Biochemist: A loop lysine with histidines nearby stands out at this site on a HIT family protein from Actinomycetes. Residues are numbered sequentially along each chain.

The target is MSGRTPVTVVAETDAVLAFEHTHPSHPVHIVVMPKQHTPSLVDLGEGGDALLLKVLTVARDVAARVQEEHGAARVTANLGSYQESEHLHIHVTYGHQLESA

The starting antibody Fv is VH: QVQLVQSGAEVKETGESLNISCKVSGNNSTALIISWVRQMPGNGLEWMGRIFTYEGIANYRPSFQGHVTISADKSTSTAYLQWRSLKASDTAMYYCAREFLPEGVWGVTNGLFDIWGQGTMVTVSS VL: EIVMTQSPLTLPVTPGAPASISCRSSQSLLHSNGLNLLDWYLQKPGQSPQLLIYLASKRFSGVPDRFSGSGSGTDFTLKISRVEAEDVGVYYCMQFLEGHDFGQGTRLEIK

Predicted complex (target, then binder):
């Protein structure tokens, strides 16, 4: 509880939250997610394609800023055994993968 | 639209525990940042702490660390402010507020408060 | 923690007259993107606070254009061009660059 690093929000809309990953796998690691529960990229729940478009619009803007600042960006959505939670995450990353601590 | 609805007023005695709530209505949101703000009688506003409901990460102003617990239930979009042992100095109005990052701001841990709950008056008699 | 200092603490105003409230921070509120992370809130009698001005100068939705904000760095001003009866209440500045700190409040009163 105490000592947990505060979340850093990178961008926000009424429907979408982008924040720095609390357990980053890369030197730059931002998560873009819908605020409404959305199981995965291939199971969009009640929000449907309209919500996905809102998420991807924010992810695009975040990726553009990362590319501008660092020269490159990777955008990833994980499915199946690669997906660590039951909620859609779009990852925007830059740099070499960090070592497991 | 999105609203923050707080639990009702409380009259308590010193040493009692208390849990007050702040429910977000309007949509089924699991990823919100909710702050708690205290206003002691006749005084100004004081930020206490906040919670990121999706990850359950709470952060506190140092003067409130250890005295209150902020928690959330993301499935019900509800945040909580809890005391294990109330003090007379806890008598105050308590607001919850949605923290929001305005367009163009990047790389900060904090946002502004665009939506406020109606307040919960807590009265603690000694 | 950033100390936020408001002046005056009480501001009696004749209806229709202008009003000006000062807020000074102990350190710069200027973000690296060129925006000042400073808001103004109004708490009307018996009500919750409400957002009035954000990012020093932007009016929140539904806020009349008689309200304006200005300033940069450590010095900020809220102005009301013509005070109306419904403007009575306590005005707070707040910084959100590092944590959240409110000023002491300025009570606007009709005289």
């Amino acid at each position: 509880m105490s000592g947990r690093t505060p979340v850093t929000v990178v961008a926000e809309t009424d429907a979408v939250l982008a924040f720095e990953h609390t357990h980053p796998s890369h030197p730059v690691h931002i998560v873009v997610m819908p605020k409404q529960h959305t199981p995965s990229l291939v199971d969009l729940g009640e929000g449907g394609d309209a919500l996905l478009l809102k998420v991807l619009t924010v992810a695009r803007d975040v990726a553009a800023r990362v590319q501008e600042e660092h020269g490159a960006a990777r955008v990833t959505a994980n499915l199946g055994s690669y997906q660590e939670s039951e909620h859609l995450h779009i990852h925007v990353t830059y740099g070499h993968q960090l070592e497991s601590a | 639209q999105v609203q923050l609805v707080q639990s009702g007023a409380e009259v308590k005695e010193t040493g009692e525990s208390l849990n007050i709530s702040c429910k977000v209505s309007g949509n089924n949101s699991t990823a919100l940042i909710i702050s708690w703000v205290r206003q002691m009688p006749g005084n100004g506003l004081e930020w206490m702490g906040r919670i990121f409901t999706y990850e359950g990460i709470a952060n506190y102003r140092p003067s409130f660390q250890g005295h209150v617990t902020i928690s959330a239930d993301k499935s019900t979009s509800t945040a909580y402010l809890q005391w294990r042992s109330l003090k007379a100095s806890d008598t105050a109005m308590y607001y919850c507020a949605r923290e929001f990052l305005p367009e163009g701001v990047w790389g900060v841990t904090n946002g502004l408060f665009d939506i406020w709950g109606q307040g919960t008056m807590v009265t603690v008699s000694s | 923690e950033i100390v936020m200092t408001q002046s005056p603490l009480t501001l009696p105003v004749t209806p229709g007259a202008p009003a000006s409230i000062s807020c000074r921070s102990s350190q710069s509120l200027l973000h690296s993107n060129g925006l000042n992370l400073l808001d103004w809130y109004l708490q009307k009698p018996g009500q919750s606070p409400q957002l009035l001005i954000y990012l020093a100068s932007k009016r929140f939705s539904g806020v009349p254009d008689r309200f304006s904000g200005s300033g940069s760095g450590t010095d900020f001003t809220l102005k009301i061009s013509r005070v109306e009866a419904e403007d009575v209440g306590v005005y707070y500045c707040m910084q959100f660059l590092e944590g959240h700190d409110f000023g002491q409040g300025t009570r606007l009163e009709i005289k």

Structural biologist: Every structure and binding change here comes from a computed prediction, not a measurement.

Biochemist: In the first round, how does heavy I57M fare against the starting parent sequence?

Structural biologist: It is predicted to fare worse. In CDR-H2, isoleucine rests against target R4 and T22. Methionine keeps these and reaches target P6 and V7, so lost contact isn't the explanation. Its flexibility may carry a cost.

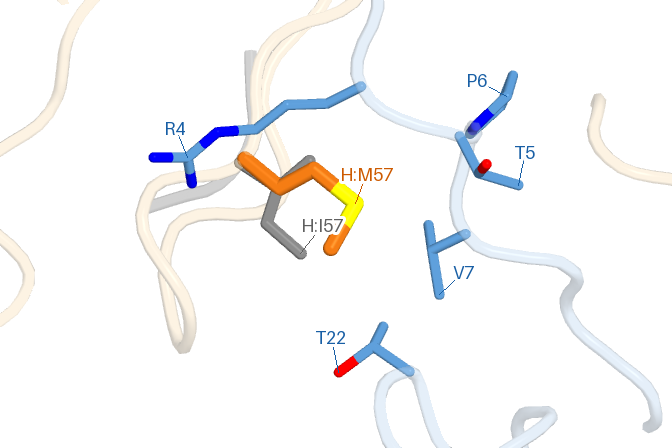
Heavy I57M near target R4, P6, V7 and T22, with the old side chain gray, the new one orange and target residues blue. Dashes in these pictures mark polar contacts in a single prediction; only those that persist from model to model count as bonds in the text.

Biochemist: Should I worry about heavy R50F?

Structural biologist: Yes, binding is predicted to worsen. This CDR-H2 arginine hydrogen-bonds to the target V7 backbone, which phenylalanine's ring cannot do. The ring only grazes target P6, and heavy N59 loses its bond to the target R4 backbone.

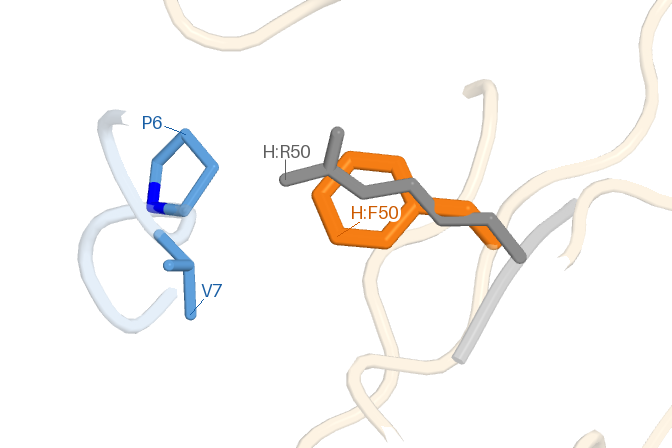
Heavy R50F beside target P6 and V7.

Biochemist: Rank heavy L32I with I57R against the parent sequence.

Structural biologist: The parent is predicted to bind far more strongly. Heavy L32 in CDR-H1 only brushes target K35, while heavy I57 meets target R4 and T22. The variant cannot be placed reliably. Arginine might repel target R4, but neither substitution is isolated.

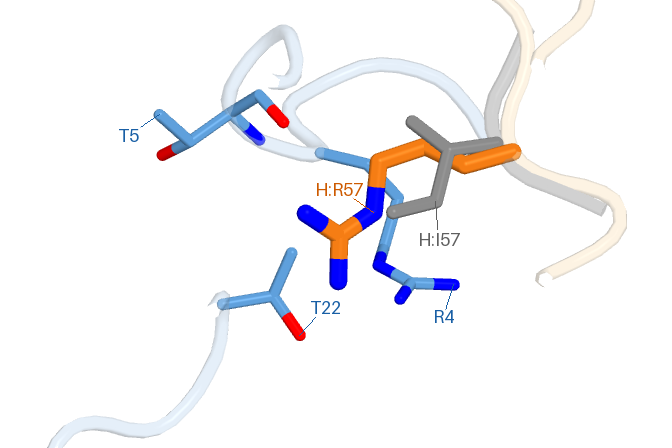
Heavy I57R, laid onto the earlier pose, near target R4 and T22.

Biochemist: After heavy I33V, how well does the antibody bind?

Structural biologist: Far less well, the prediction says, with no dependable pose. This CDR-H1 isoleucine only skims target V7 and V9, too little to explain the drop. Perhaps the missing methyl group supports the antibody's own loops.

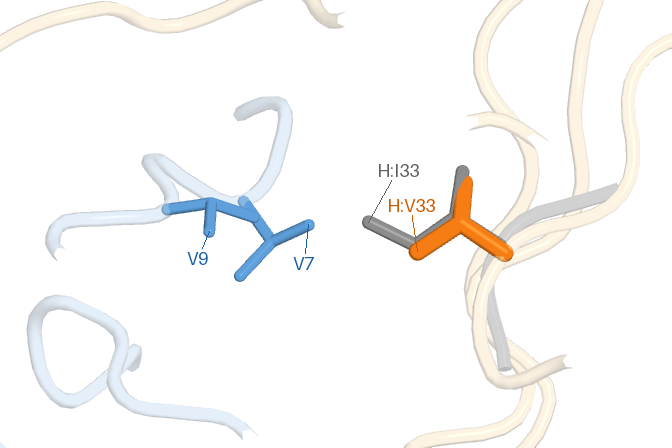
Heavy I33V, laid onto the earlier pose, near target V7 and V9.

Biochemist: How does heavy T30W fare?

Structural biologist: Better in the prediction, and it becomes the parent sequence. In CDR-H1, threonine touches target H37 and bonds to the target K35 backbone through both side chain and backbone. Tryptophan keeps the backbone bond and spreads over target Q36, H37 and H87. Heavy N28 gains hydrogen bonds to target D14, while heavy Y54 releases target S85 and heavy I57 leaves target T22. The benefit may come from this rearrangement as much as from the ring.

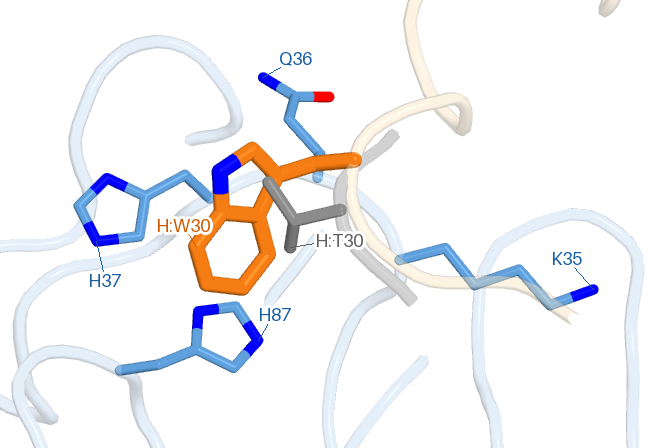
Heavy T30W with target K35, Q36, H37 and H87.

Biochemist: Is heavy A31V cause for concern?

Structural biologist: No, it is predicted to enhance binding and is carried forward. Valine retains alanine's backbone bond to target K35 and adds side-chain contact with target M33 and K35. It plausibly fills a hydrophobic gap, although heavy F52 loses contact with target M33, and heavy L101 with target V10.

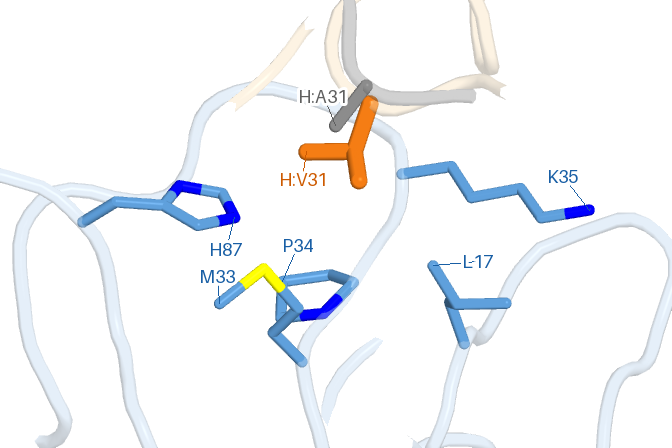
Heavy A31V with target M33 and K35.

Biochemist: Which binds more strongly, heavy F100L or the parent?

Structural biologist: The parent, by a large predicted margin. In CDR-H3, phenylalanine covers target E12 and T13, whereas leucine reaches only E12. Heavy Q65 newly meets target S2, and heavy W106 target A11, but the broad ring apparently suits this strand better.

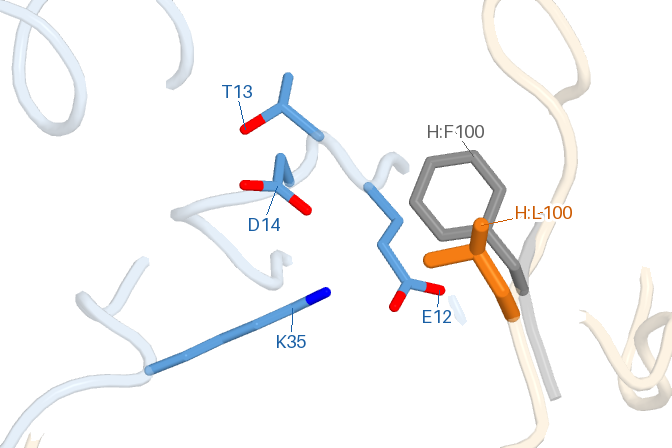
Heavy F100L beside target E12 and T13.

Biochemist: How is binding after heavy E55V?

Structural biologist: Probably weaker, going by the prediction. The CDR-H2 glutamate touches and hydrogen-bonds to target T22. Valine lacks a polar tip and only brushes target V7 and F19, which seems a poor exchange.

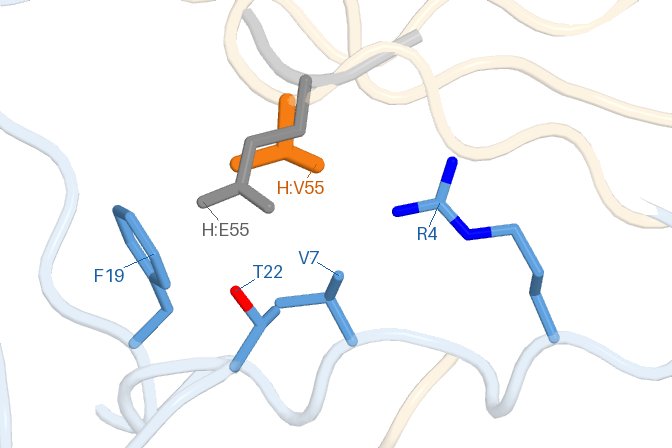
Heavy E55V near target V7, F19 and T22.

Biochemist: How do heavy N28D and W30T fare together?

Structural biologist: Far worse in the prediction, and the pose shifts. Heavy N28 bonds to the target D14 backbone and touches target A15 and K35; aspartate holds no lasting contact. Threonine merely grazes target K35, giving up tryptophan's backbone bond and reach. Heavy R98 also loses its salt bridge to target D14. Repulsion between the aspartates is plausible, but not isolated.

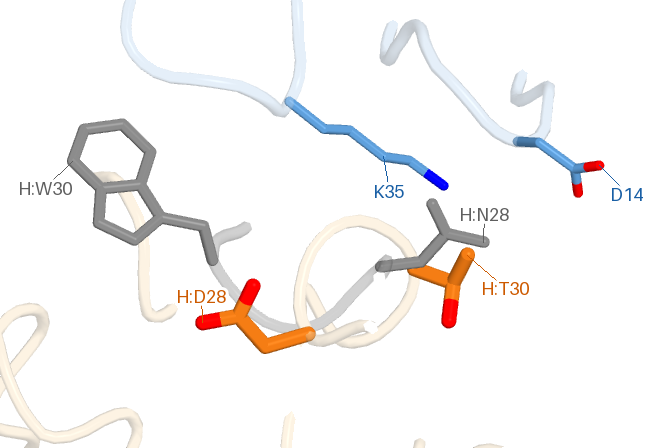
Heavy N28D and W30T near target D14 and K35, with the old binder laid onto the new pose.

Biochemist: Should I worry about heavy W30L with E99N?

Structural biologist: No, predicted binding is about unchanged, and the parent stays. Leucine keeps the target K35 backbone bond and contact with target H37 and H87, losing Q36 and E86. In CDR-H3, heavy 99 just skims target E12 either way. Tryptophan seems replaceable in this pairing.

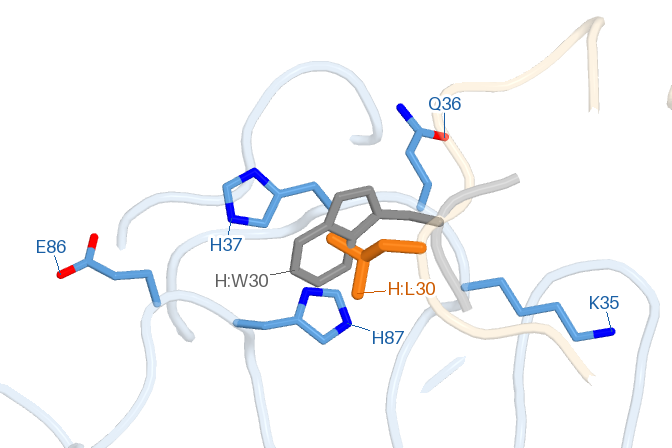
Heavy W30L with target K35, H37 and H87.

Biochemist: Rank heavy A58G with N59I against the parent.

Structural biologist: The parent is predicted to be stronger. Heavy 58 makes no persistent target contact in either form. Isoleucine keeps asparagine's contact with target P6 but loses its bond to the target R4 backbone, while heavy W106 gains target I30. The lost bond may matter, or glycine may loosen CDR-H2.

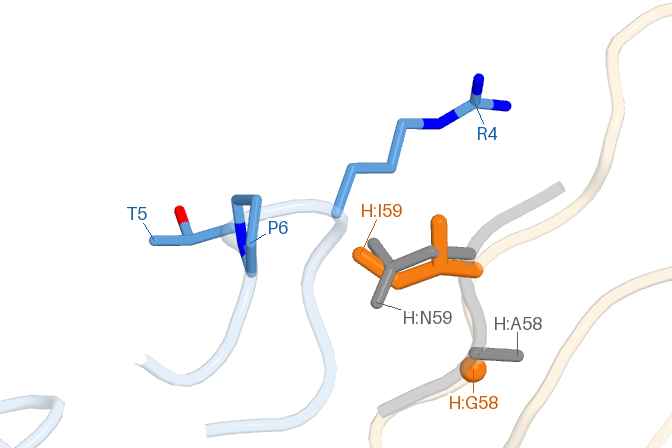
Heavy A58G and N59I near target R4 and P6.

Biochemist: After heavy S29L with V108L, how well does it bind?

Structural biologist: Better, as modelled, so both enter the parent sequence. Serine only brushes target K35, whereas leucine lies against target K35 and Q36, plausibly using their nonpolar stems. Heavy 108 keeps its backbone bond to target V9. Nearby in CDR-H3, heavy G107 gains a backbone bond to target V10, and heavy L101 reaches target A11. Neither substitution can take sole credit.

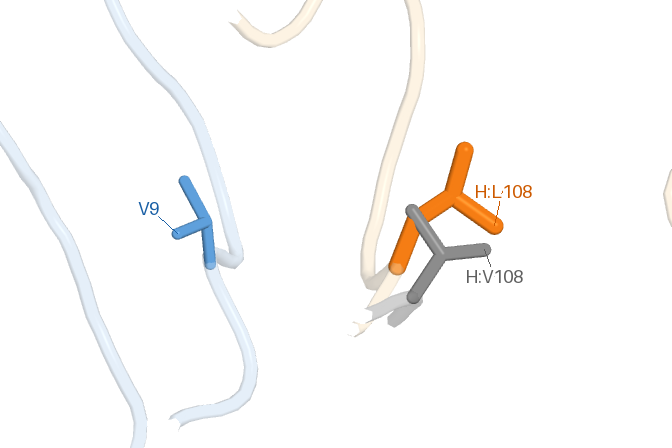
Heavy V108L beside target V9.

Biochemist: How does heavy Y54N fare?

Structural biologist: Far worse in the prediction, with no trustworthy placement. This CDR-H2 tyrosine nestles against target M33, H87 and H89. Small, polar asparagine probably cannot cover that sulfur-containing and aromatic surface.

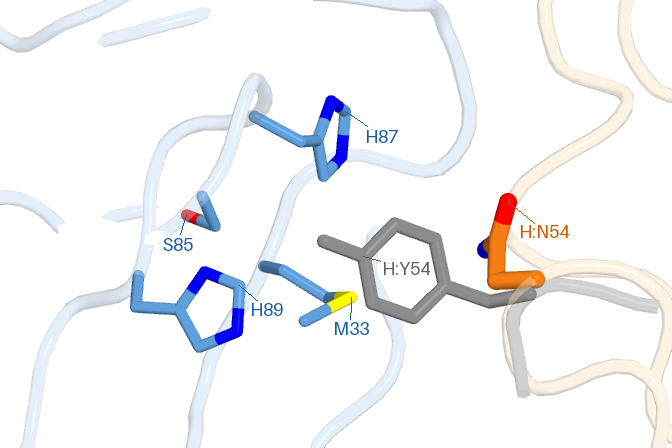
Heavy Y54N, laid onto the earlier pose, near target M33, H87 and H89.

Biochemist: Should heavy F52G concern me?

Structural biologist: Yes, predicted binding falls sharply and the pose becomes uncertain. Phenylalanine sits against a hydrophobic patch of target V7, L17 and F19. Glycine presumably leaves it unfilled and makes CDR-H2 floppier.

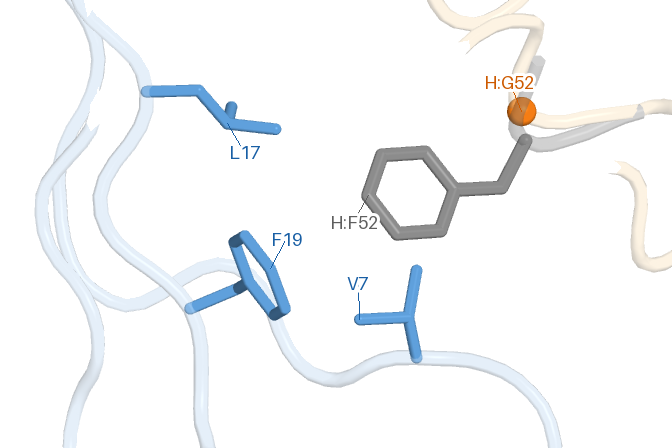
Heavy F52G, laid onto the earlier pose, near target V7, L17 and F19.

Biochemist: Which is stronger, heavy A58L with F100A or the parent?

Structural biologist: The parent, according to the prediction. Heavy 58 stays peripheral, with leucine grazing target R4 as well as S2. Alanine at heavy 100 loses target T13 and scarcely reaches E12. Heavy I57 leaves target R4, and the heavy R98 salt bridge to target D14 disappears. That fits a need for the ring, though the contacts don't explain why F100L alone costs more.

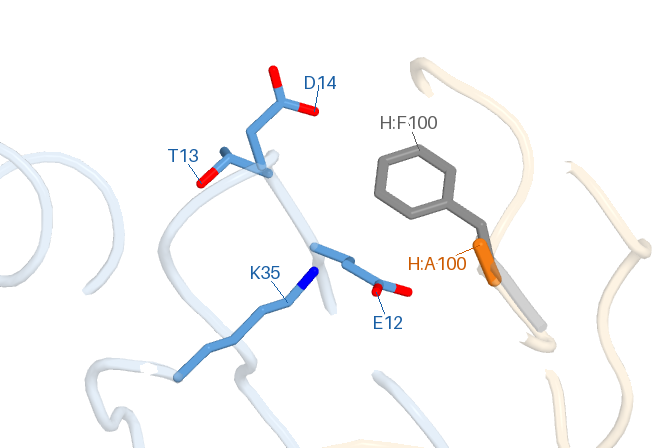
Heavy F100A beside target E12, T13 and D14.

Biochemist: How is binding after heavy W30T with L108G?

Structural biologist: Predicted to be about as before, so the parent stays. Threonine gives up target H37, E86 and H87, but the backbone bonds to target K35 and V9 survive. Heavy N28 picks up target H37 and heavy Y54 regains its bond to target S85, while heavy L101 leaves target A11. Backbone bonding may matter more than bulk at these positions.

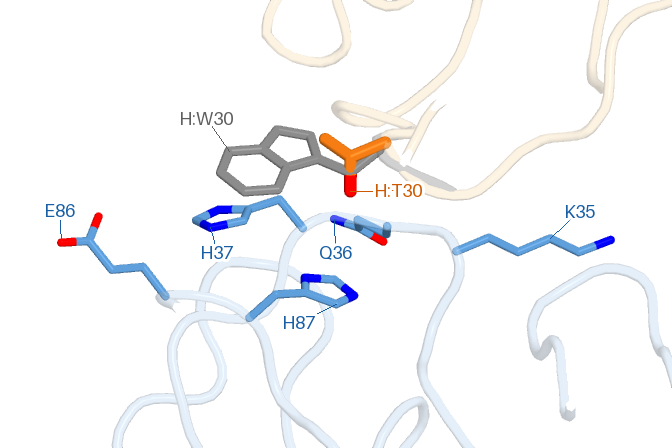
Heavy W30T with target K35, H37, E86 and H87.

Biochemist: How does heavy G107D fare?

Structural biologist: It is predicted to fare far worse, and no reliable pose emerges. This CDR-H3 glycine pairs with the backbone of target V9 and V10. Aspartate may crowd that close approach or disfavor the loop's shape.

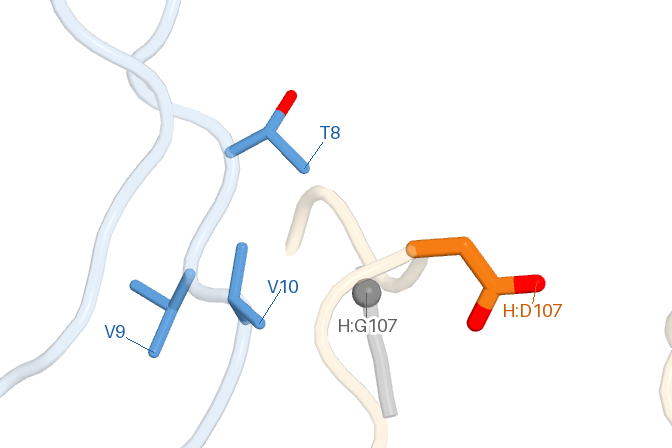
Heavy G107D, laid onto the earlier pose, near target V9 and V10.

Biochemist: Which design comes out best overall?

Structural biologist: The one carrying heavy S29L, T30W, A31V and V108L. It is predicted to bind far better than the start, with a confidently modelled interface.

Its sequence is VH: QVQLVQSGAEVKETGESLNISCKVSGNNLWVLIISWVRQMPGNGLEWMGRIFTYEGIANYRPSFQGHVTISADKSTSTAYLQWRSLKASDTAMYYCAREFLPEGVWGLTNGLFDIWGQGTMVTVSS VL: EIVMTQSPLTLPVTPGAPASISCRSSQSLLHSNGLNLLDWYLQKPGQSPQLLIYLASKRFSGVPDRFSGSGSGTDFTLKISRVEAEDVGVYYCMQFLEGHDFGQGTRLEIK

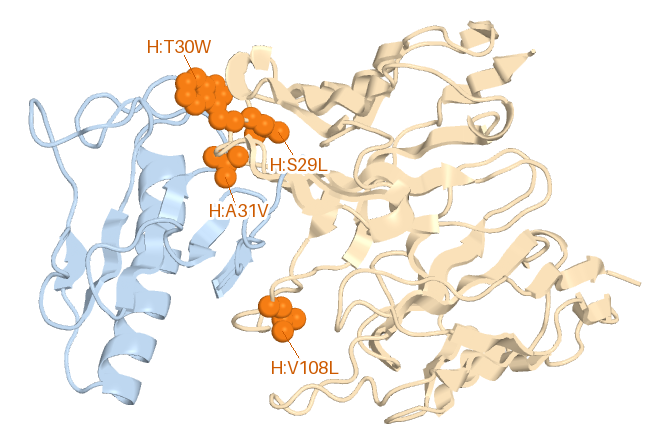
The final complex, with the target pale blue, the binder pale orange and side chains that differ from the start as orange spheres.

Biochemist: What does this target want from a binder?

Structural biologist: The predictions favor a heavy-chain interface built on backbone pairing: heavy 30 and 31 with target K35, and heavy 107 and 108 with target V9 and V10. They favor valine at heavy 31, glycine at 107 and possibly leucine at 29, while 30 and 108 tolerate smaller residues in some combinations.

They also favor aromatic rings: heavy F52 on the hydrophobic patch, heavy Y54 against the histidines, and heavy F100 over target E12 and T13. Polar partners suit the target's loops, with heavy R50 and probably N59 bonding to backbone, and heavy E55 to target T22. They count against shrinking those rings, making those polar residues hydrophobic, replacing heavy I33 or I57, and putting aspartate at heavy 107 or, less certainly, at heavy 28 beside target D14.